The target is an MSP domain-containing protein from Strongyloidea: MDDGIICFQNPRLPLLVKSGVTRHWMSNLSDRKLNYKLTLENPNSCFSLDPGQVSGEIGERAHISLIITRKPGPGKEDKMTIEYNGALNGKTIVRMVPVD

The starting binder is a nanobody (VHH): QVQLQESGGGLVQAGGSLRLSCTTSGFTSSILVMSWFRQAPGEEREFVGAIYTSVGSTDYADSVKGRFTISRDNAKNTFYLQMNSLKTEDTAVYYCAALTSTNVNVYSYDGYDYWGQGTQVTVSS

Backbone model:
């Protein structure tokens, strides 16, 4: 279920990603510490995530500055699944749209 | 000077088709999203659809899905809204709008920096 507890600025908005290395503020909107895991739907994605950030813990109402690298050239949309567990379990599905 | 200008509005019978154009000029930053909004009297501007200019993907409001299509001229200065199967409920002033930044709500008129002056579409029964 896509319940949006861990998300970027708004769980219903696409994440617009420029070429190169950019940082995106991923927030835990709950009052509970959670474990998270990030996956990209497309195995041949134009996006890649910092390996040290693809899983971890995120404290109550805390955030992390997620590093997303986008390959040069034209991109394709992808989706990121943010699975989380701990005191709460669920997921957020984020549409990622390359912009230039 | 940045400008957006809509054209192609007019009177059309229900079930008919109309194609709106939006010409752009004077932009120094890349346009990330081009969108169409519409406004009926006494209402806020409502989202109609968007094209993400880099990838060419499109989003549409549920009320127009399957009937309206956004496209872009090869010259990259003109965006179109093709409106098919028009209904009287589609009567409104149609605006094109351009977004040049990434930290805004693409579906809300509040997120857009640049606007045209609008073109009237009237659908008669």
């Amino acid at each position: 279920m896509d319940d949006g507890i861990i998300c970027f600025q708004n769980p219903r908005l696409p994440l617009l990603v420029k070429s190169g290395v950019t940082r995106h503020w991923m927030s835990n909107l709950s009052d509970r510490k959670l474990n998270y895991k990030l996956t990209l739907e497309n195995p041949n994605s134009c996006f890649s995530l910092d390996p040290g950030q693809v899983s971890g813990e995120i404290g109550e109402r805390a955030h992390i500055s997620l590093i997303i690298t986008r390959k040069p050239g034209p991109g394709k949309e992808d989706k990121m699944t943010i699975e989380y567990n701990g005191a709460l379990n669920g997921k957020t599905i984020v549409r990622m749209v390359p912009v230039d | 000077q940045v400008q957006l200008q809509e054209s192609g509005g007019g009177l059309v019978q229900a079930g008919g088709s109309l194609r709106l154009s939006c010409t752009t000029s004077g932009f120094t930053s890349s346009i990330l999203v081009m969108s169409w909004f519409r406004q009926a009297p006494g209402e806020e501007r409502e989202f109609v659809g968007a094209i993400y200019t880099s990838v060419g993907s499109t989003d549409y409001a549920d009320s127009v899905k399957g009937r309206f299509t956004i496209s872009r001229d090869n010259a990259k200065n003109t965006f179109y809204l093709q409106m098919n199967s028009l209904k009287t409920e589609d009567t409104a002033v149609y605006y094109c709008a351009a977004l040049t930044s990434t930290n805004v709500n693409v579906y809300s008129y509040d997120g857009y920096d640049y606007w045209g002056q609008g073109t009237q579409v009237t659908v008669s029964s």

Numbering is sequential along each chain, with no antibody scheme applied. The starting design covers the target's nonpolar L13, P14, L16, V97, P98 and V99, along with its polar Q9, K18, E77, R95 and D100. Every structure and binding outcome described here is computed rather than measured. Each round edits the best design so far, called the reference.

## Round 1: V55M

V55M lengthens a CDR2 residue that rests against target P98. For this variant, we'd expect binding to be far weaker than the reference's. No reliable pose emerges, so crowding by methionine is only a possibility.

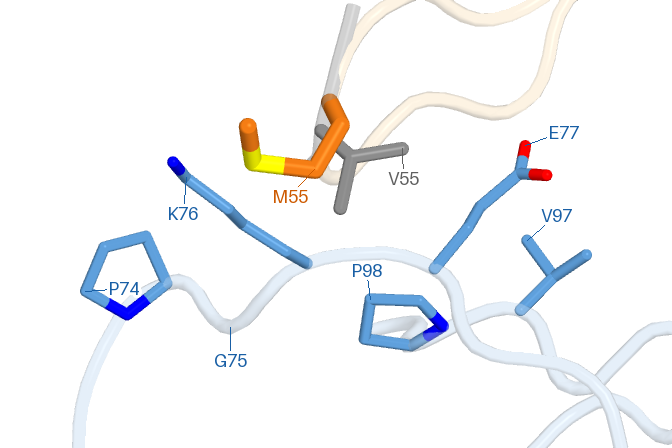
V55M, with the old side chain gray, the new one orange, and target residues including E77, V97 and P98 blue. Each close-up shows one of several predicted models, with close polar atoms joined by dashes; the text goes by what most predictions agree on, which may be fewer bonds.

## Round 2: L32F

L32F places a ring in CDR1 where leucine touches target V99 and D100. The sequence containing it is predicted to bind more tightly and becomes the reference. F32 keeps both partners and reaches target K18, while binder Y52 gains target P14 and binder N103 a backbone hydrogen bond to target Q9. The benefit may come from the ring or from these accompanying adjustments.

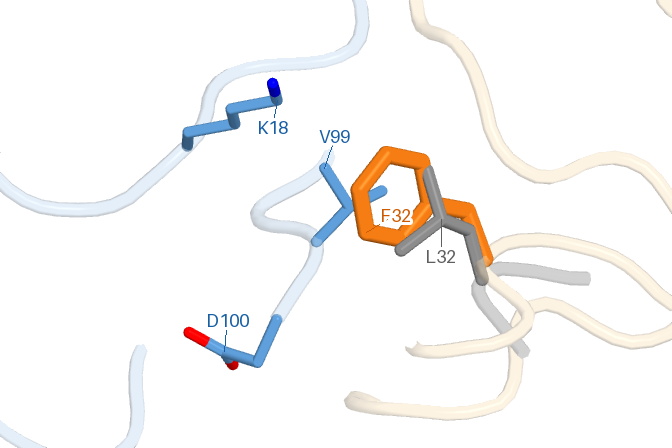
L32F beside target K18, V99 and D100.

## Round 3: Y52V

Y52V shrinks a CDR2 residue lying against target P14, L16 and V97. The edit makes predicted binding stronger, so the reference now carries L32F+Y52V.

The pose shifts, and V52 meets target L13 and L16. Binder V55 trades target P98 for V97, binder S57 and D59 settle against target P14 and R12 respectively, and binder S54 loses its hold on target D100. A compact nonpolar side chain probably lets CDR2 sit better while still covering the leucines.

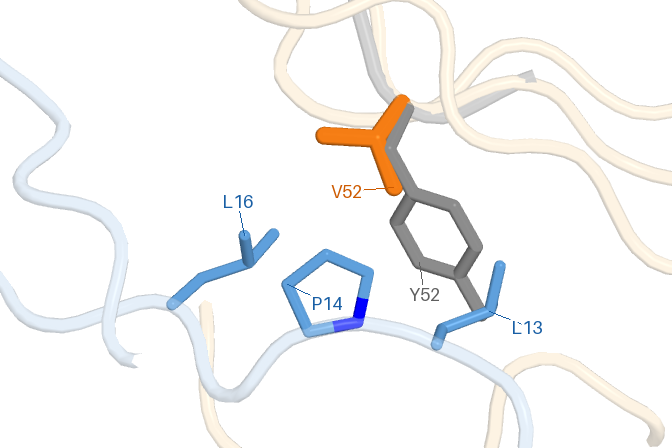
Y52V with target L13, P14 and L16, the old binder laid onto the new pose.

## Round 4: D110N

D110N removes a charge from a CDR3 residue with no lasting target contact. Modeling suggests that the binder retains its affinity, and the reference stays. N110 also finds no steady partner, which likely explains the indifference.

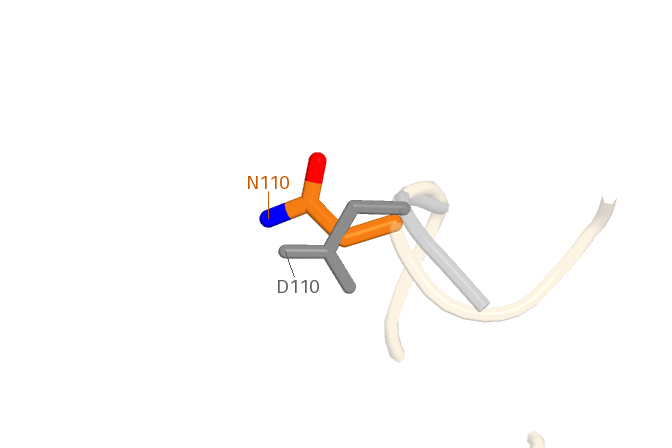
D110N, with no target residue close enough to draw.

## Round 5: F32N

F32N puts a small amide in place of the binder ring touching target K18, V99 and D100. We'd expect this variant to bind more weakly than the reference. N32 keeps only V99, and a polar group is probably a poor partner for that valine.

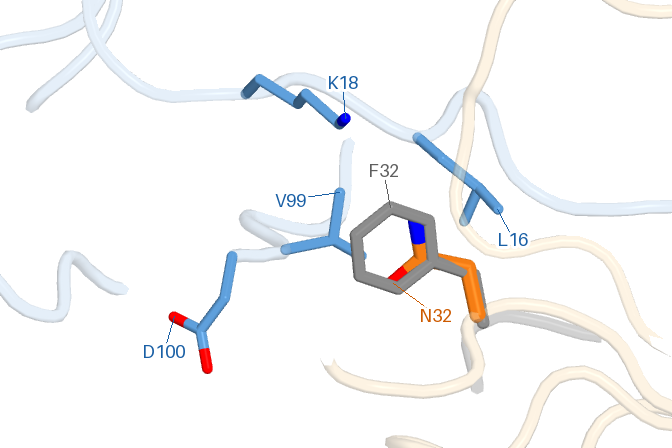
F32N among target L16, K18, V99 and D100.

## Round 6: S57W

S57W enlarges a CDR2 serine that touches target P14 and hydrogen-bonds to target R95. The resulting sequence is predicted to bind far more loosely. W57 lies against target L13, P14 and R95 and bonds to the R12 backbone, but the R95 hydrogen bond is gone. That loss, or strain from the bulky ring, may outweigh the added contact.

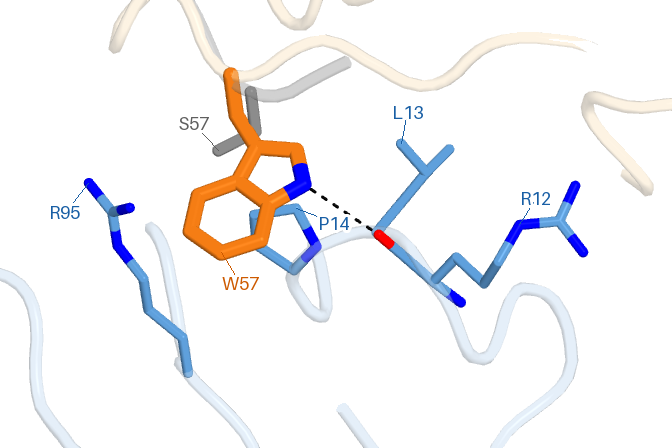
S57W with target R12, L13, P14 and R95.

## Round 7: V52K

V52K brings a charge to the binder position covering target L13 and L16. It makes computed binding weaker. In a different pose, K52 bonds to the backbone of target F8 and Q9 and touches target W25, suggesting that the leucine patch cannot accommodate lysine.

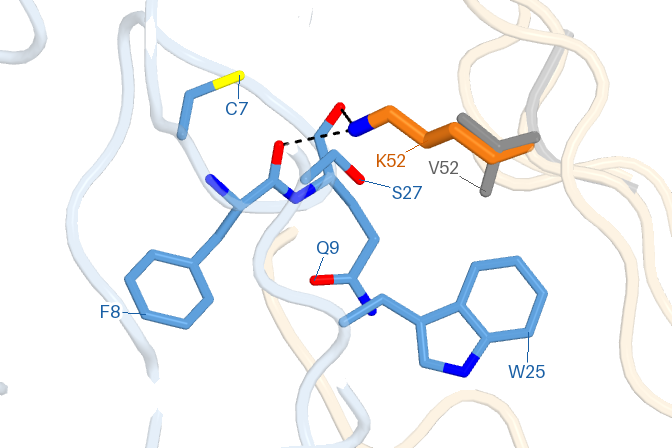
V52K near target F8, Q9 and W25, the old binder laid onto the new pose.

## Round 8: V33K

V33K replaces a CDR1 valine that only grazes target L16. Modeling suggests a large loss of affinity. The variant cannot be placed with confidence, so contacts offer no explanation, though a long, charged side chain may be unwelcome so near a nonpolar surface.

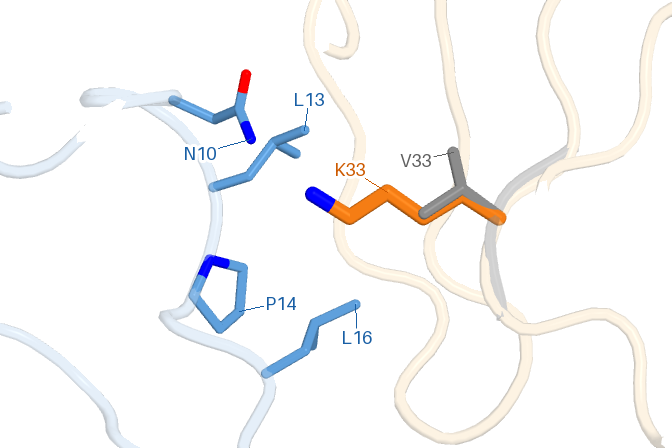
V33K laid onto the earlier design's pose, with target N10, L13, P14 and L16.

## Round 9: T102H

T102H alters a CDR3 threonine nestled against target L16 and K18. For this variant, we'd expect weaker binding than the reference's. H102 keeps K18 but exchanges L16 for target T22, and binder N103 loses its hydrogen bond to target H24. The ring seems to fit less well and to disturb its neighbor.

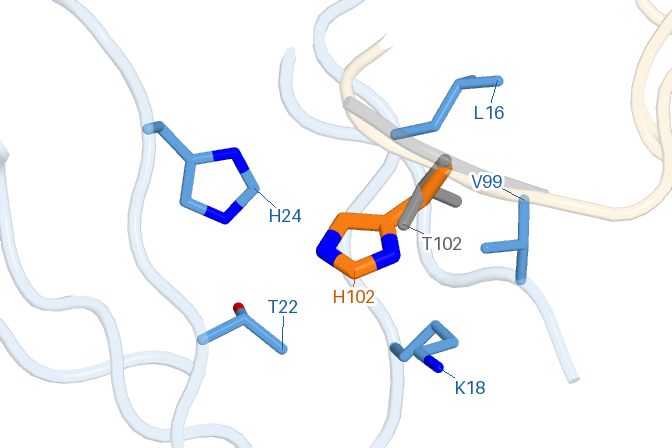
T102H with target L16, K18, T22, H24 and V99.

## Round 10: S30N

S30N extends a CDR1 serine that just brushes target D100. The sequence containing it is predicted to bind about as tightly and is not adopted. N30 hydrogen-bonds to the D100 backbone, perhaps merely replacing a bond to water.

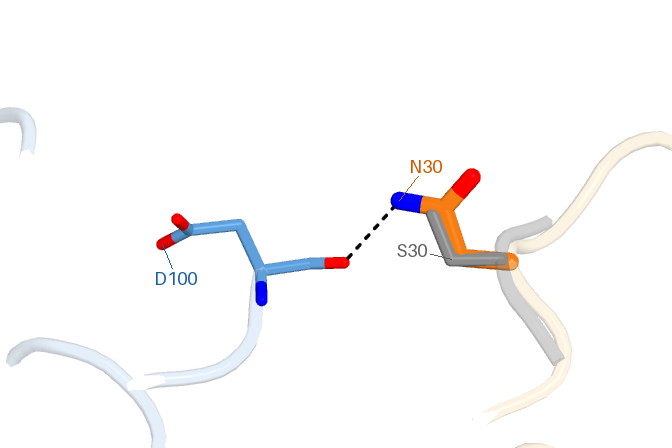
S30N beside target D100.

## Round 11: F32L

F32L restores the binder's original leucine where the ring touches target K18, V99 and D100. It makes little difference to predicted binding, and the reference keeps F32. L32 contacts only V99, while binder T100 gains a backbone hydrogen bond to target K18. That bond may compensate, or the ring may matter less now that the binder carries V52.

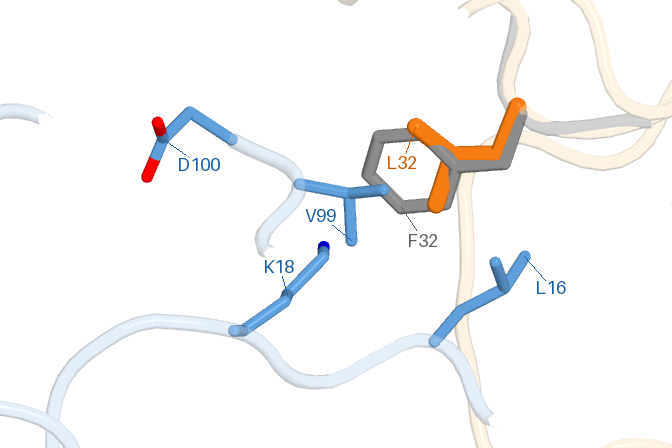
F32L among target L16, K18, V99 and D100.

## Round 12: V104T

V104T introduces a hydroxyl at a CDR3 position whose backbone hydrogen-bonds to target Q9 and N10. Modeling suggests that affinity is retained, and the reference is unchanged. T104 makes the same bonds, presumably because they depend little on the side chain.

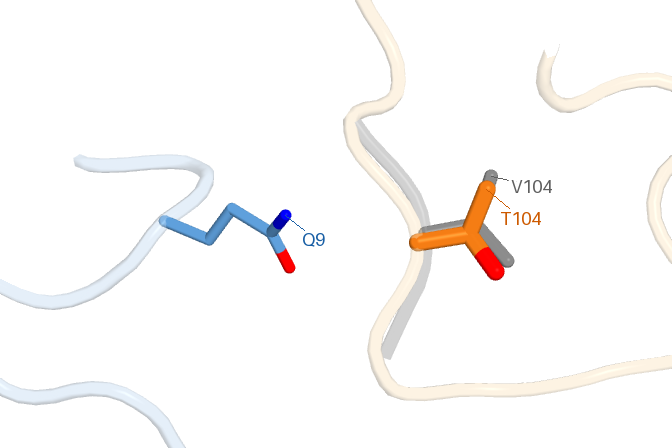
V104T beside target Q9.

## Round 13: T102D

T102D sets an acid where the binder's threonine meets target L16 and K18. We'd expect binding to be weaker than the reference's. D102 touches the same residues, so contacts alone do not explain the loss. No salt bridge to K18 appears, and holding a charge beside L16 may be costly.

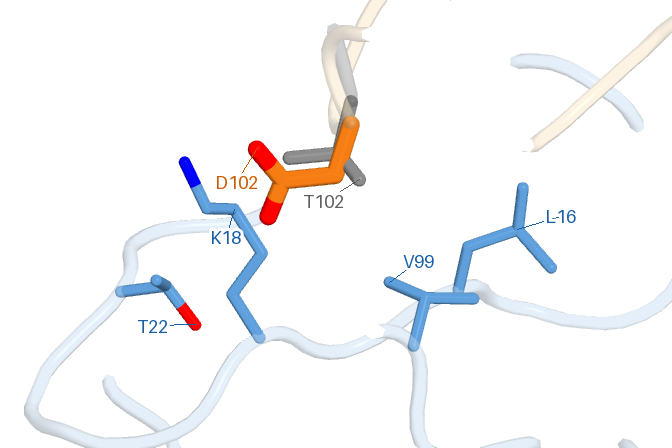
T102D with target L16, K18, T22 and V99.

## Round 14: N103H

N103H replaces a CDR3 asparagine that hydrogen-bonds to target H24 and the backbone of target R23. The edited sequence is predicted to bind more loosely. H103 keeps the backbone bond but merely leans on H24, suggesting that asparagine's geometry is better suited to bonding both.

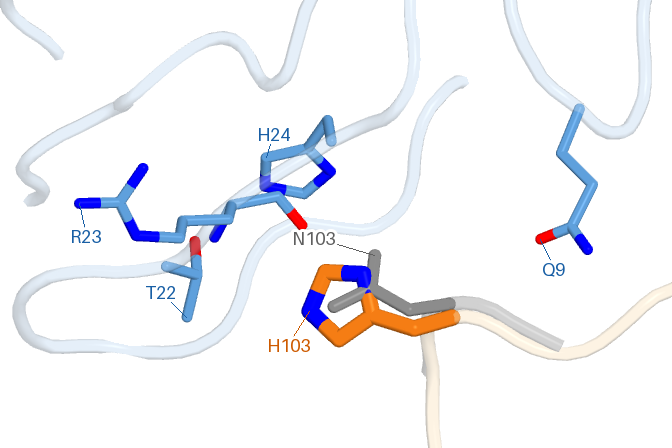
N103H with target Q9, T22, R23 and H24.

## Round 15: V104I

V104I enlarges the binder valine whose backbone bonds to target Q9 and N10. The edit leaves computed binding about the same and is not kept. I104 retains only the N10 bond, so the Q9 bond may contribute little.

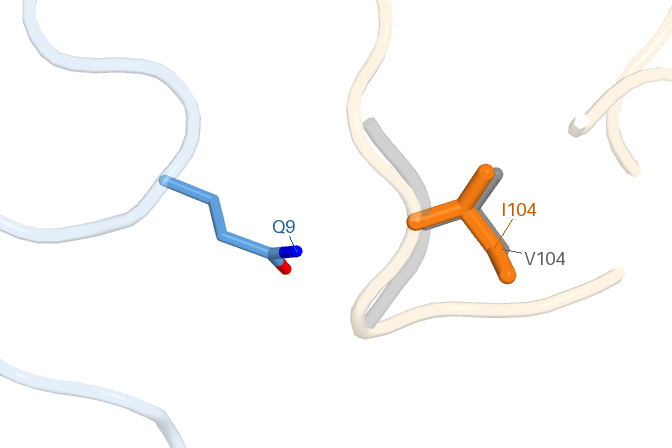
V104I beside target Q9.

## Round 16: V52A

V52A trims the binder side chain resting on target L13 and L16. Modeling suggests that the binder loses a great deal of affinity. The pose shifts and A52 touches target W25 instead, probably because alanine is too small to hold the leucine patch.

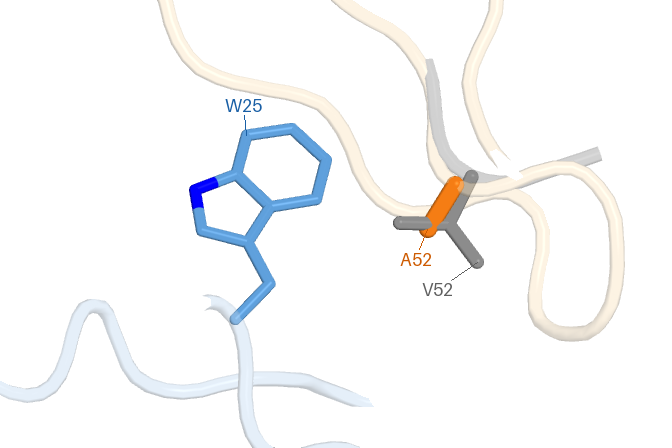
V52A with target W25, the old binder laid onto the new pose.

## The final design and what the target wants

The best design is L32F+Y52V, with a confidently modeled interface and far stronger predicted binding than the start: QVQLQESGGGLVQAGGSLRLSCTTSGFTSSIFVMSWFRQAPGEEREFVGAIVTSVGSTDYADSVKGRFTISRDNAKNTFYLQMNSLKTEDTAVYYCAALTSTNVNVYSYDGYDYWGQGTQVTVSS

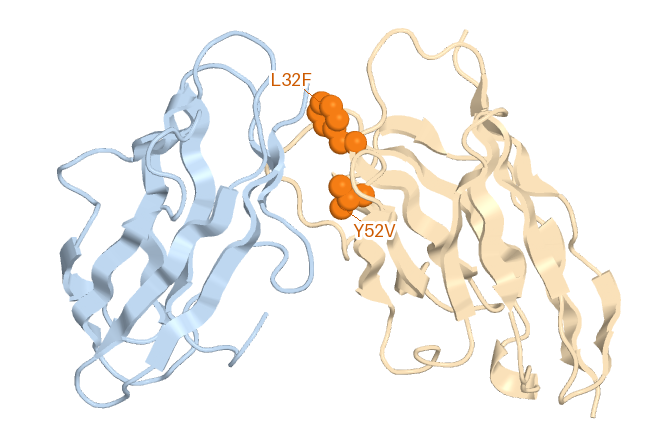
The final complex, with the target pale blue, the binder pale orange and the side chains changed by L32F+Y52V as orange spheres.

The predictions favor compact, uncharged side chains over target L13 and L16. At binder position 52, valine outperforms tyrosine, lysine and alanine, and at 102, threonine outperforms histidine and aspartate. Position 32 favors a sizable hydrophobe against target V99, with phenylalanine and leucine comparable once V52 is present.

Around this core, the models favor retaining binder V55 against target V97, the small S57 bonded to target R95, and the amide of N103 bonded to target R23 and H24. Binder D59 forms a salt bridge with target R12, and binder residues 105 to 107 lie along target Q9, N10 and L13, although no round tests them. Binder positions 30, 104 and 110 tolerate the conservative edits tried, without predicted gain.

The predictions argue against charge near the target's leucines (binder 33, 52 and 102), extra bulk at 55 and 57, and too small a side chain at 52.